An arginine, long and positively charged, stands out from a strand of the target, a VOC family protein from Bacteroidota. A 92-residue minibinder lays its fourth strand alongside that strand, backbone to backbone, while its second helix covers the arginine and a nearby phenylalanine.

Target sequence: MQTNSNKNNTTRFAPMLYLKNVADGIEFYKEAFNAKEIRRFSNDDGSVHVAEMTIENAMFHIHEEGSTTSKLSPATLGGTTTVLGIFVEDPDALMSKAIAAGATEISPMQDFDYGYRQGDIKDPFGHNWTFQKSI

Starting binder sequence: NSEDEQRIKIIAIGDEVVEEEFDTFEEALEAAVEIIQESDAEEIEFNVYHTKGGKTMKFIFYVPMSEVDPDDEDEVRAVVEDNFAFFQAYLQ

Folding the sequences together gives this model.
Amino acid sequence: MQTNSNKNNTTRFAPMLYLKNVADGIEFYKEAFNAKEIRRFSNDDGSVHVAEMTIENAMFHIHEEGSTTSKLSPATLGGTTTVLGIFVEDPDALMSKAIAAGATEISPMQDFDYGYRQGDIKDPFGHNWTFQKSI
Amino acid sequence: NSEDEQRIKIIAIGDEVVEEEFDTFEEALEAAVEIIQESDAEEIEFNVYHTKGGKTMKFIFYVPMSEVDPDDEDEVRAVVEDNFAFFQAYLQ
Repeated sequence: MQTNSNKNNTTRFAPMLYLKNVADGIEFYKEAFNAKEIRRFSNDDGSVHVAEMTIENAMFHIHEEGSTTSKLSPATLGGTTTVLGIFVEDPDALMSKAIAAGATEISPMQDFDYGYRQGDIKDPFGHNWTFQKSI
Repeated sequence: NSEDEQRIKIIAIGDEVVEEEFDTFEEALEAAVEIIQESDAEEIEFNVYHTKGGKTMKFIFYVPMSEVDPDDEDEVRAVVEDNFAFFQAYLQ
């Protein structure tokens, strides 16, 4: 019998973003990115330890800071080494929503010779995002 | 029941609110499966509380009913098992 479970047979990336405040992250990404909260795990004191979010079908996690440097947020580290690229149908609209929700524009939305329309923002937690589509 | 035995509570919010308590994840899993199978809601919010050793951890997950066939018990069980595995991984 052939199974057709794309979830089980397809490699996926699920980045883990460290934030100073995960609850604030959930509210920002819902408003800014049309993200959906799939699940969250809360500590005994009620603070949110980790949440799984999706933008359409693209999954990512947001996690409270830990004690080691690999588990610190960009705000604590003073930067980040990654940019998260999101391919969406309407990157202009999504980028505008993100800025209205509190993100900082880093590069304006524009067409590039290599075949993409792209714009860059930094979110309020210091993570870098590129909104893009093929053209 | 020992002092270190776990207790699990589910509050499921859909068209109705269902609240139940259990001694094991296995019992909680069976209840969650039944709740999904019997639901007419568009989405169910599961609030799951795990108490052990005086600490209570809270897990919330959402089941969009457009993404699961409530009449397919194997599919419903797989959804619940995946979410419970996530929760149990973080309890450790």

All structures here are predicted, and every verdict on binding is computed from their interfaces rather than measured. Each design makes one or more swaps in the binder and is compared with the parent sequence, the best one up to that point.

## Design 1: position 57

What does p.Met57Leu do to the binder's fourth strand, where methionine rests against target Phe41, Asn43 and Asp44?

Prediction: The swap is predicted to be damaging and is not kept. Leucine reaches the same residues, but binder Leu91 loses its contact with target Phe41. A branched aliphatic side chain may disturb the packing around that ring.

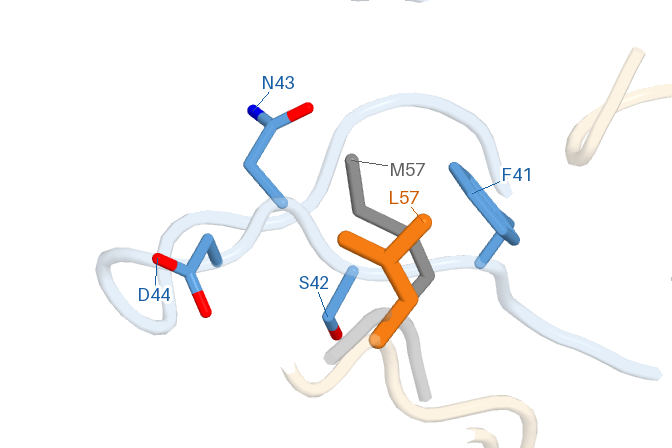
The p.Met57Leu swap, with the old side chain gray, the new one orange, and target Phe41, Ser42, Asn43 and Asp44 blue. In every panel, a dashed line is a polar contact in that particular model; the text goes by what most predictions agree on, which may be fewer bonds.

## Design 2: position 83

Asn83, on the binder's second helix, forms a hydrogen bond with target Arg39. How does p.Asn83His fare?

Prediction: This change is predicted to be advantageous, and His83 joins the parent sequence. Histidine also bonds to Arg39, so the contacts alone do not explain the gain. Its rigid ring may present an acceptor at a better angle.

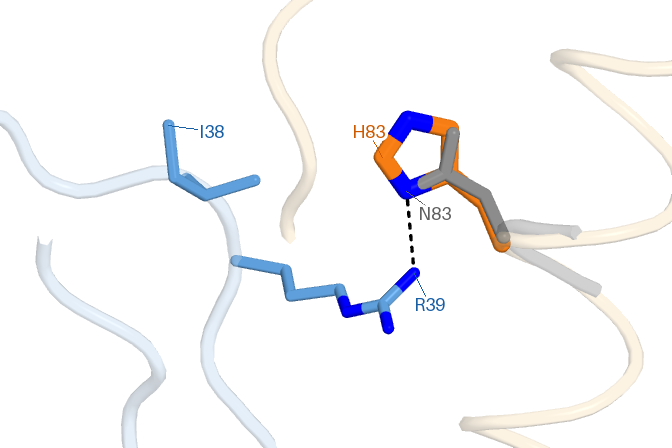
The p.Asn83His swap beside target Ile38 and Arg39.

## Design 3: position 86

What follows from p.Phe86Trp, at a helix position where the binder's phenylalanine lies against target Arg39 and Val50?

Prediction: Tryptophan is predicted to be advantageous and is carried forward. It retains those neighbours and extends to target Arg40 and Phe41, which binder Phe59 stops touching. The broader ring probably covers this stretch of strand well enough to outweigh that loss.

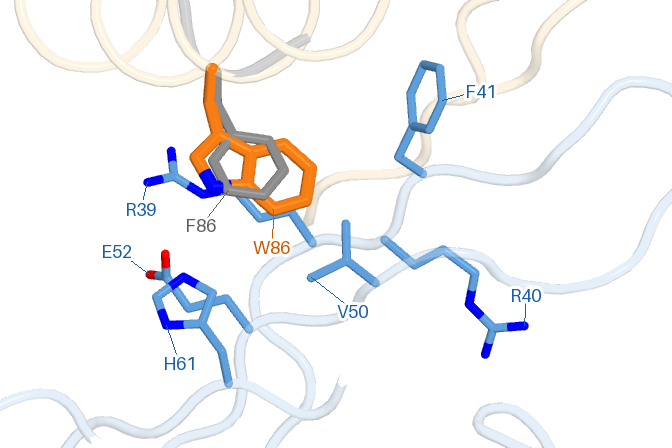
The p.Phe86Trp swap among target Arg39, Arg40, Phe41, Val50, Glu52 and His61.

## Design 4: position 61

From the binder's strand, Phe61 presses against target Arg39. What is the effect of p.Phe61Ile?

Prediction: It is predicted to be severely damaging, so Phe61 stays. Isoleucine still touches Arg39, which suggests that the kind of contact matters. An aromatic face can attract arginine's flat, charged end, and an aliphatic side chain offers no equivalent.

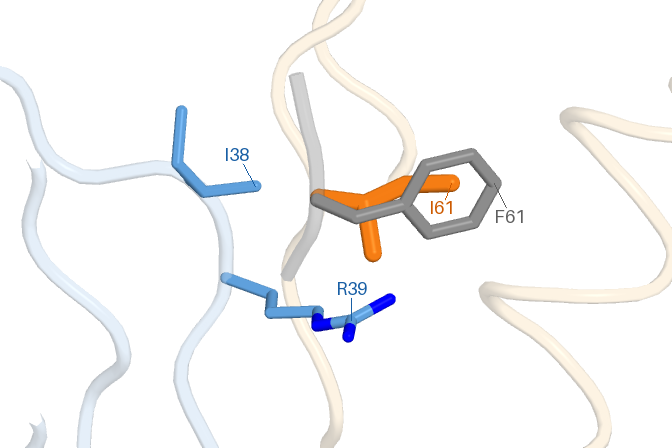
The p.Phe61Ile swap with target Ile38 and Arg39.

## Design 5: position 58

Binder Lys58 shares a backbone hydrogen bond with target Ser42. What happens with p.Lys58Ile?

Prediction: The swap is predicted to be tolerated, with no real change, and the parent sequence keeps lysine. Isoleucine makes the same bond, presumably because main-chain pairing asks little of this side chain.

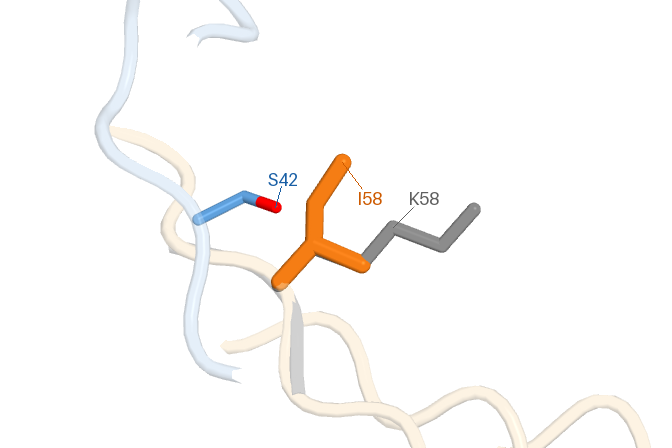
The p.Lys58Ile swap opposite target Ser42.

## Design 6: position 60

How does p.Ile60Thr affect a binder residue that meets target Arg40 through both packing and a backbone hydrogen bond?

Prediction: Threonine is predicted to be tolerated but brings no gain and is not adopted. The backbone bond survives while the packing disappears, suggesting that the packing contributes little.

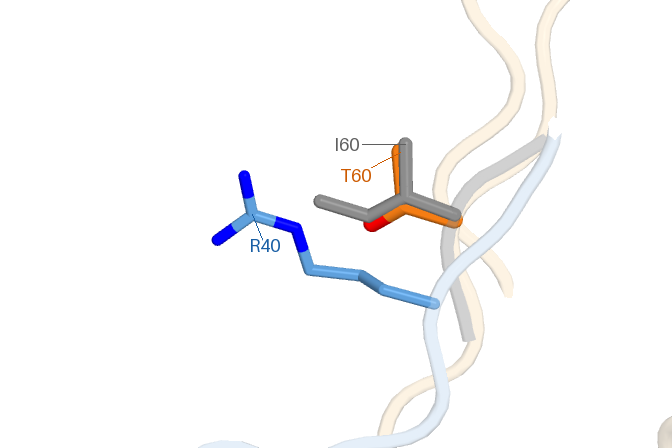
The p.Ile60Thr swap next to target Arg40.

## Design 7: position 60

Binder Ile60 leans on target Arg40 and pairs with its backbone. What comes of p.Ile60Val?

Prediction: The predicted effect is neutral, and isoleucine remains. Valine preserves both the bond and the packing. It is a carbon smaller but similarly branched and well suited to strands, which probably makes it an even trade.

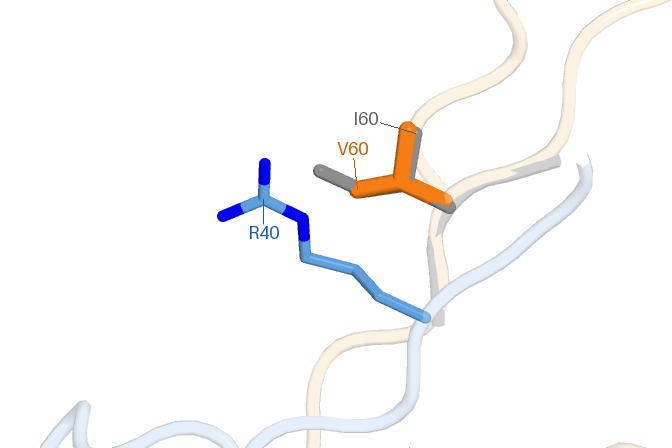
The p.Ile60Val swap next to target Arg40.

## Design 8: positions 60 and 91

What does p.Ile60Pro + p.Leu91Phe do, given that binder Ile60 touches and pairs with target Arg40, and binder Leu91 sits against target Phe41?

Prediction: The pair is predicted to be severely damaging and is discarded. The binder cannot be placed reliably on the target, so there are no new contacts to describe. Proline lacks a backbone amide hydrogen and distorts strands, making it a plausible cause, although this design cannot separate the swaps.

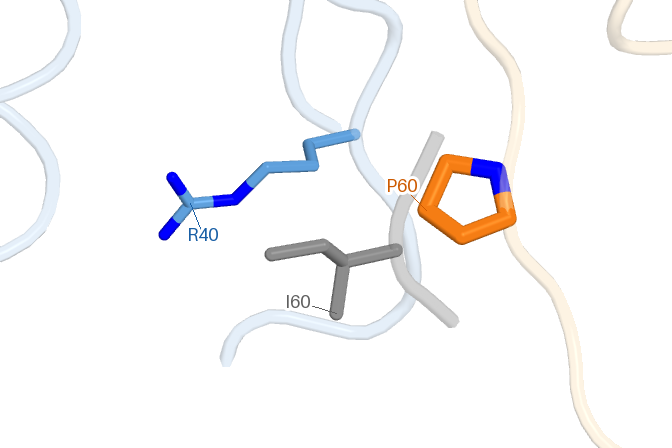
The p.Ile60Pro swap with target Arg40.

## Design 9: position 82

Asp82 on the binder's helix forms a salt bridge with target Arg39. How does p.Asp82Thr compare?

Prediction: Threonine is predicted to be damaging, and Asp82 is retained. The new side chain only grazes Arg39. Losing the negative charge that complements the arginine is the likely cost.

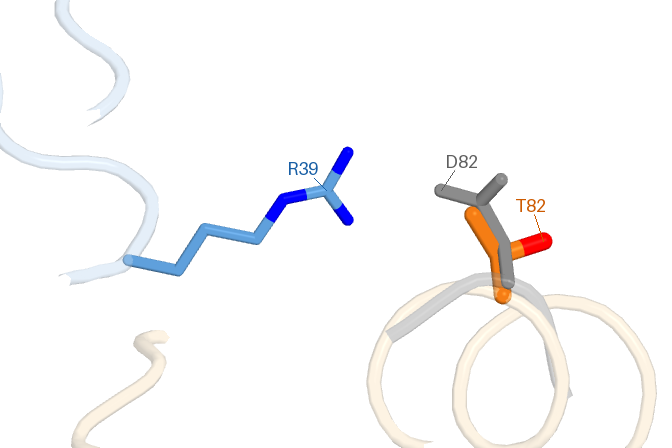
The p.Asp82Thr swap near target Arg39.

## Design 10: position 91

What does p.Leu91Phe do alone, where the end of the binder's helix meets target Phe41?

Prediction: The swap is predicted to be damaging, so leucine stays. Binder Phe91 hardly reaches target Phe41, and binder Trp86 gains packing and a hydrogen bond with target His61 without making up the difference. The rigid ring may fit poorly in leucine's place. The milder loss than in design 8 suggests that proline adds harm there.

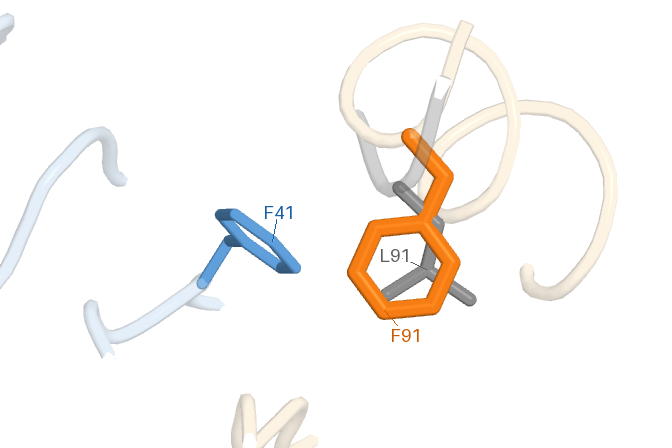
The p.Leu91Phe swap near target Phe41.

## Design 11: positions 58 and 90

Binder Lys58 pairs with the backbone of target Ser42, while binder Tyr90 covers target Phe41, His49 and Val50. What results from p.Lys58Leu + p.Tyr90Lys?

Prediction: Together they are predicted to be tolerated, level with the parent sequence, and neither is kept. Leu58 holds the backbone bond, and Lys90 touches Phe41 and Val50 but not His49. Lysine's hydrocarbon stem may replace part of the ring's surface.

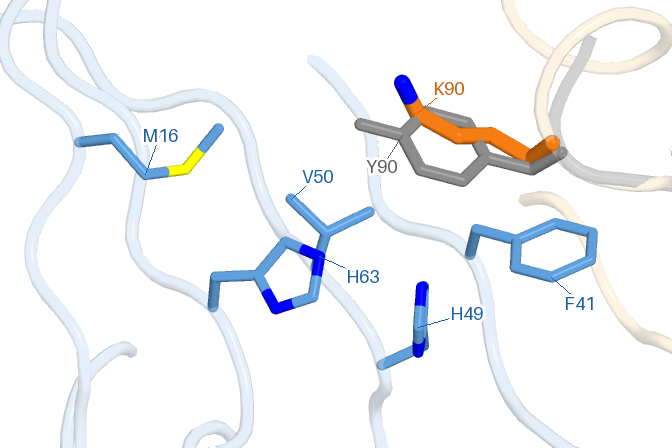
The p.Tyr90Lys swap with target Met16, Phe41, His49, Val50 and His63.

## Design 12: position 56

How does the binder respond to p.Thr56Tyr, where threonine has a backbone hydrogen bond to Asp44 in a target loop?

Prediction: Tyrosine is predicted to be damaging and is dropped. It merely brushes target Asn43 and Asp44, the hydrogen bond is gone, and binder Lys55 also loses contact with Asp44. The bulky ring may shift this end of the strand away from the loop.

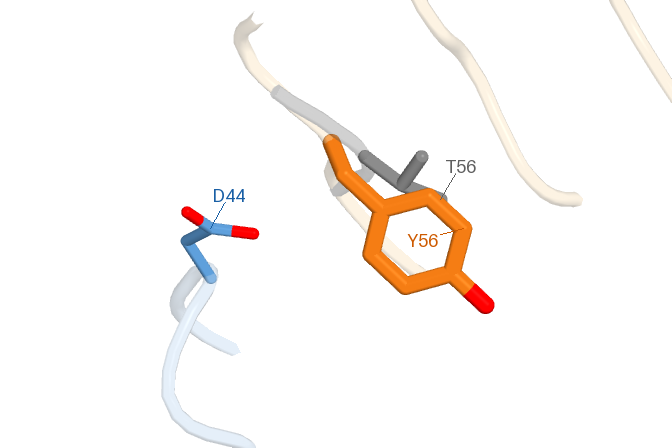
The p.Thr56Tyr swap beside target Asp44.

## Design 13: positions 57 and 59

Binder Met57 contacts target Phe41, Asn43 and Asp44, and binder Phe59 contacts target Arg39. What is the effect of p.Met57His + p.Phe59Leu?

Prediction: The combination is predicted to be advantageous, and both swaps enter the parent sequence. His57 rests on Phe41 and Asn43, while Leu59 only skims target Arg39 and Arg40. These sparser contacts do not explain the gain, and neither swap can be credited alone.

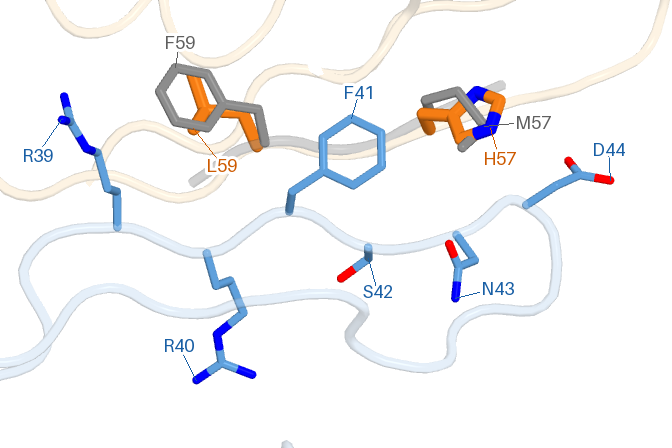
The p.Met57His + p.Phe59Leu swaps along target residues Arg39 to Asp44.

## Design 14: position 55

What happens with p.Lys55Arg, where the binder's lysine lies against target Asp44?

Prediction: Arginine is predicted to be tolerated, making little difference, so lysine stays. The Asp44 contact persists, as seems reasonable for another long, positive side chain. A salt bridge appears elsewhere, between binder Glu67 and target Lys36, without evident benefit.

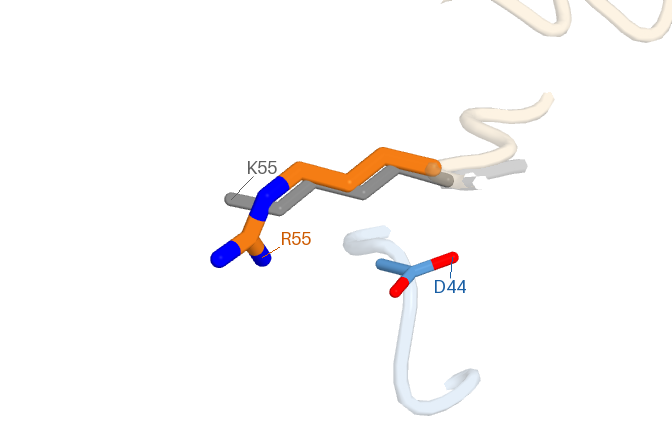
The p.Lys55Arg swap beside target Asp44.

## Design 15: positions 54 and 55

Gly54, in a binder loop, makes glancing contact with target Asp44, and binder Lys55 sits against the same residue. How does p.Gly54Asn + p.Lys55Arg fare?

Prediction: This pair is predicted to be neutral and is not carried forward. Arg55 keeps the contact, and Asn54 remains at its fringe. Since the arginine alone also changes little, asparagine appears to add nothing.

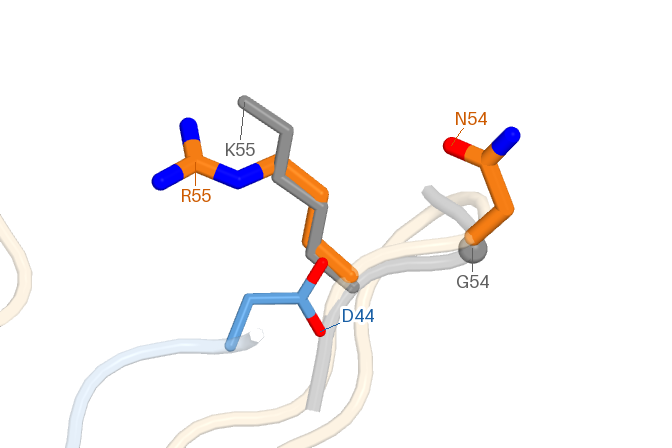
The p.Gly54Asn + p.Lys55Arg swaps near target Asp44.

## Design 16: positions 61 and 62

Binder Phe61 lies on target Arg39, while binder Tyr62 touches target Glu37 and pairs with the backbone of target Ile38. What does p.Phe61Leu + p.Tyr62Ile do?

Prediction: The double swap is predicted to be damaging, and both aromatic residues stay. Leu61 still meets Arg39, and Ile62 keeps the backbone bond but loses Glu37. A need for a ring at position 61 would agree with design 4, though either swap could be responsible.

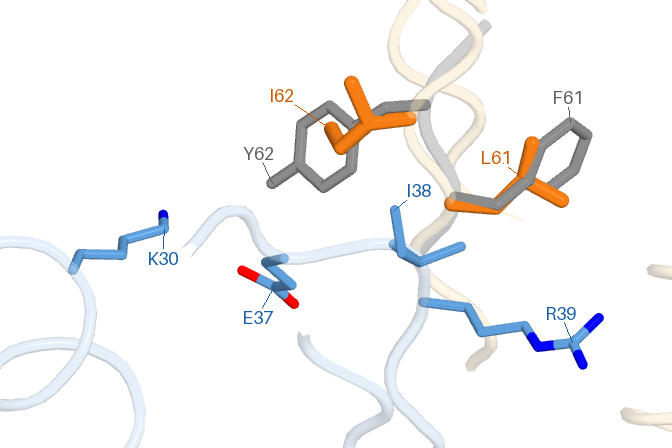
The p.Phe61Leu + p.Tyr62Ile swaps with target Lys30, Glu37, Ile38 and Arg39.

## Design 17: position 58

What comes of p.Lys58Glu, which reverses the charge of the binder residue paired with the backbone of target Ser42?

Prediction: The reversal is predicted to be tolerated, with no appreciable shift, and the parent sequence is unchanged. Glutamate keeps the bond, as isoleucine and leucine do, so this position seems to act through its main chain.

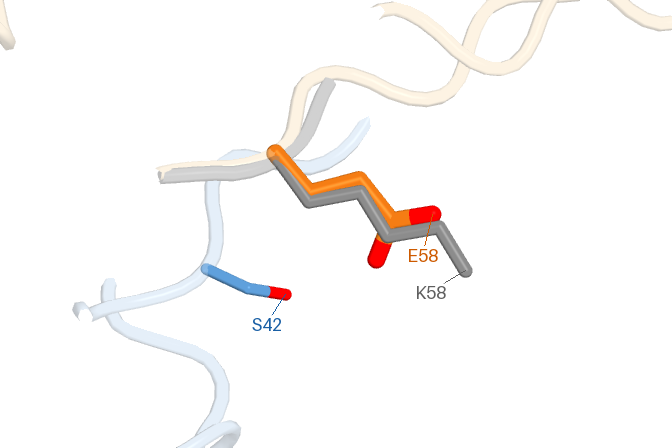
The p.Lys58Glu swap opposite target Ser42.

## Design 18: position 90

Binder Tyr90 spans target Phe41, His49 and Val50. How does p.Tyr90Gln compare?

Prediction: Glutamine is predicted to be tolerated, about equal to tyrosine, and is not adopted. It touches only Phe41. Together with design 11, this suggests that tyrosine's wider reach is dispensable.

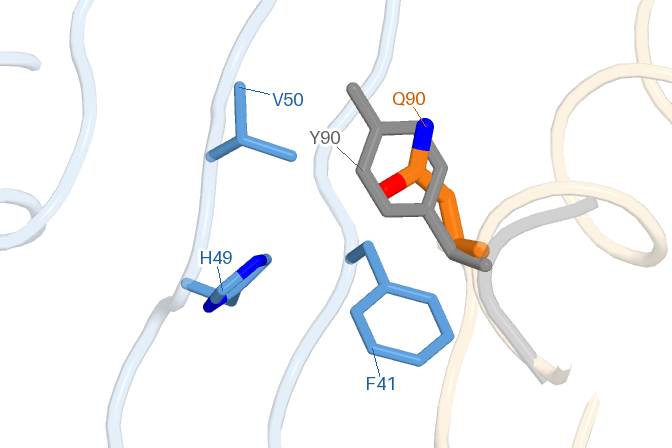
The p.Tyr90Gln swap with target Phe41, His49 and Val50.

## Which design comes out best?

The best is design 13, which carries p.Met57His + p.Phe59Leu + p.Asn83His + p.Phe86Trp. Relative to the starting binder, this set is predicted to be highly advantageous, and its interface is modelled with confidence.

Final binder sequence: NSEDEQRIKIIAIGDEVVEEEFDTFEEALEAAVEIIQESDAEEIEFNVYHTKGGKTHKLIFYVPMSEVDPDDEDEVRAVVEDHFAWFQAYLQ

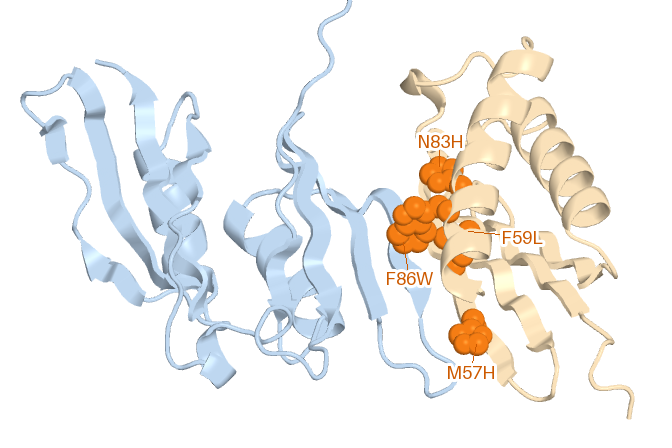
The whole final complex, with the target pale blue, the binder pale orange, and side chains that differ from the start as orange spheres.

## What does this target want from a binder?

The predictions favor a regular strand whose positions 58, 60 and 62 pair with the backbones of target Ser42, Arg40 and Ile38. Position 58 accepts either charge or a hydrophobic side chain, and position 60 accepts isoleucine, valine or threonine. Around target Arg39 they are more selective, favoring an aromatic ring at binder position 61, a negative charge at 82, a hydrogen-bonding histidine at 83 and a broad tryptophan at 86.

Near target Phe41, the favored binder has Leu91, the untested Phe87, and His57, whose benefit is seen only together with Leu59. Binder Thr56 preserves the hydrogen bond to target Asp44, while binder positions 54, 55 and 90 allow the alternatives tried.

The predictions argue against aliphatic replacements at binder position 61, loss of the acid at 82, leucine at 57, and bulky rings at 56 or 91. Proline in the pairing strand is also best avoided, although it is tested only alongside another swap.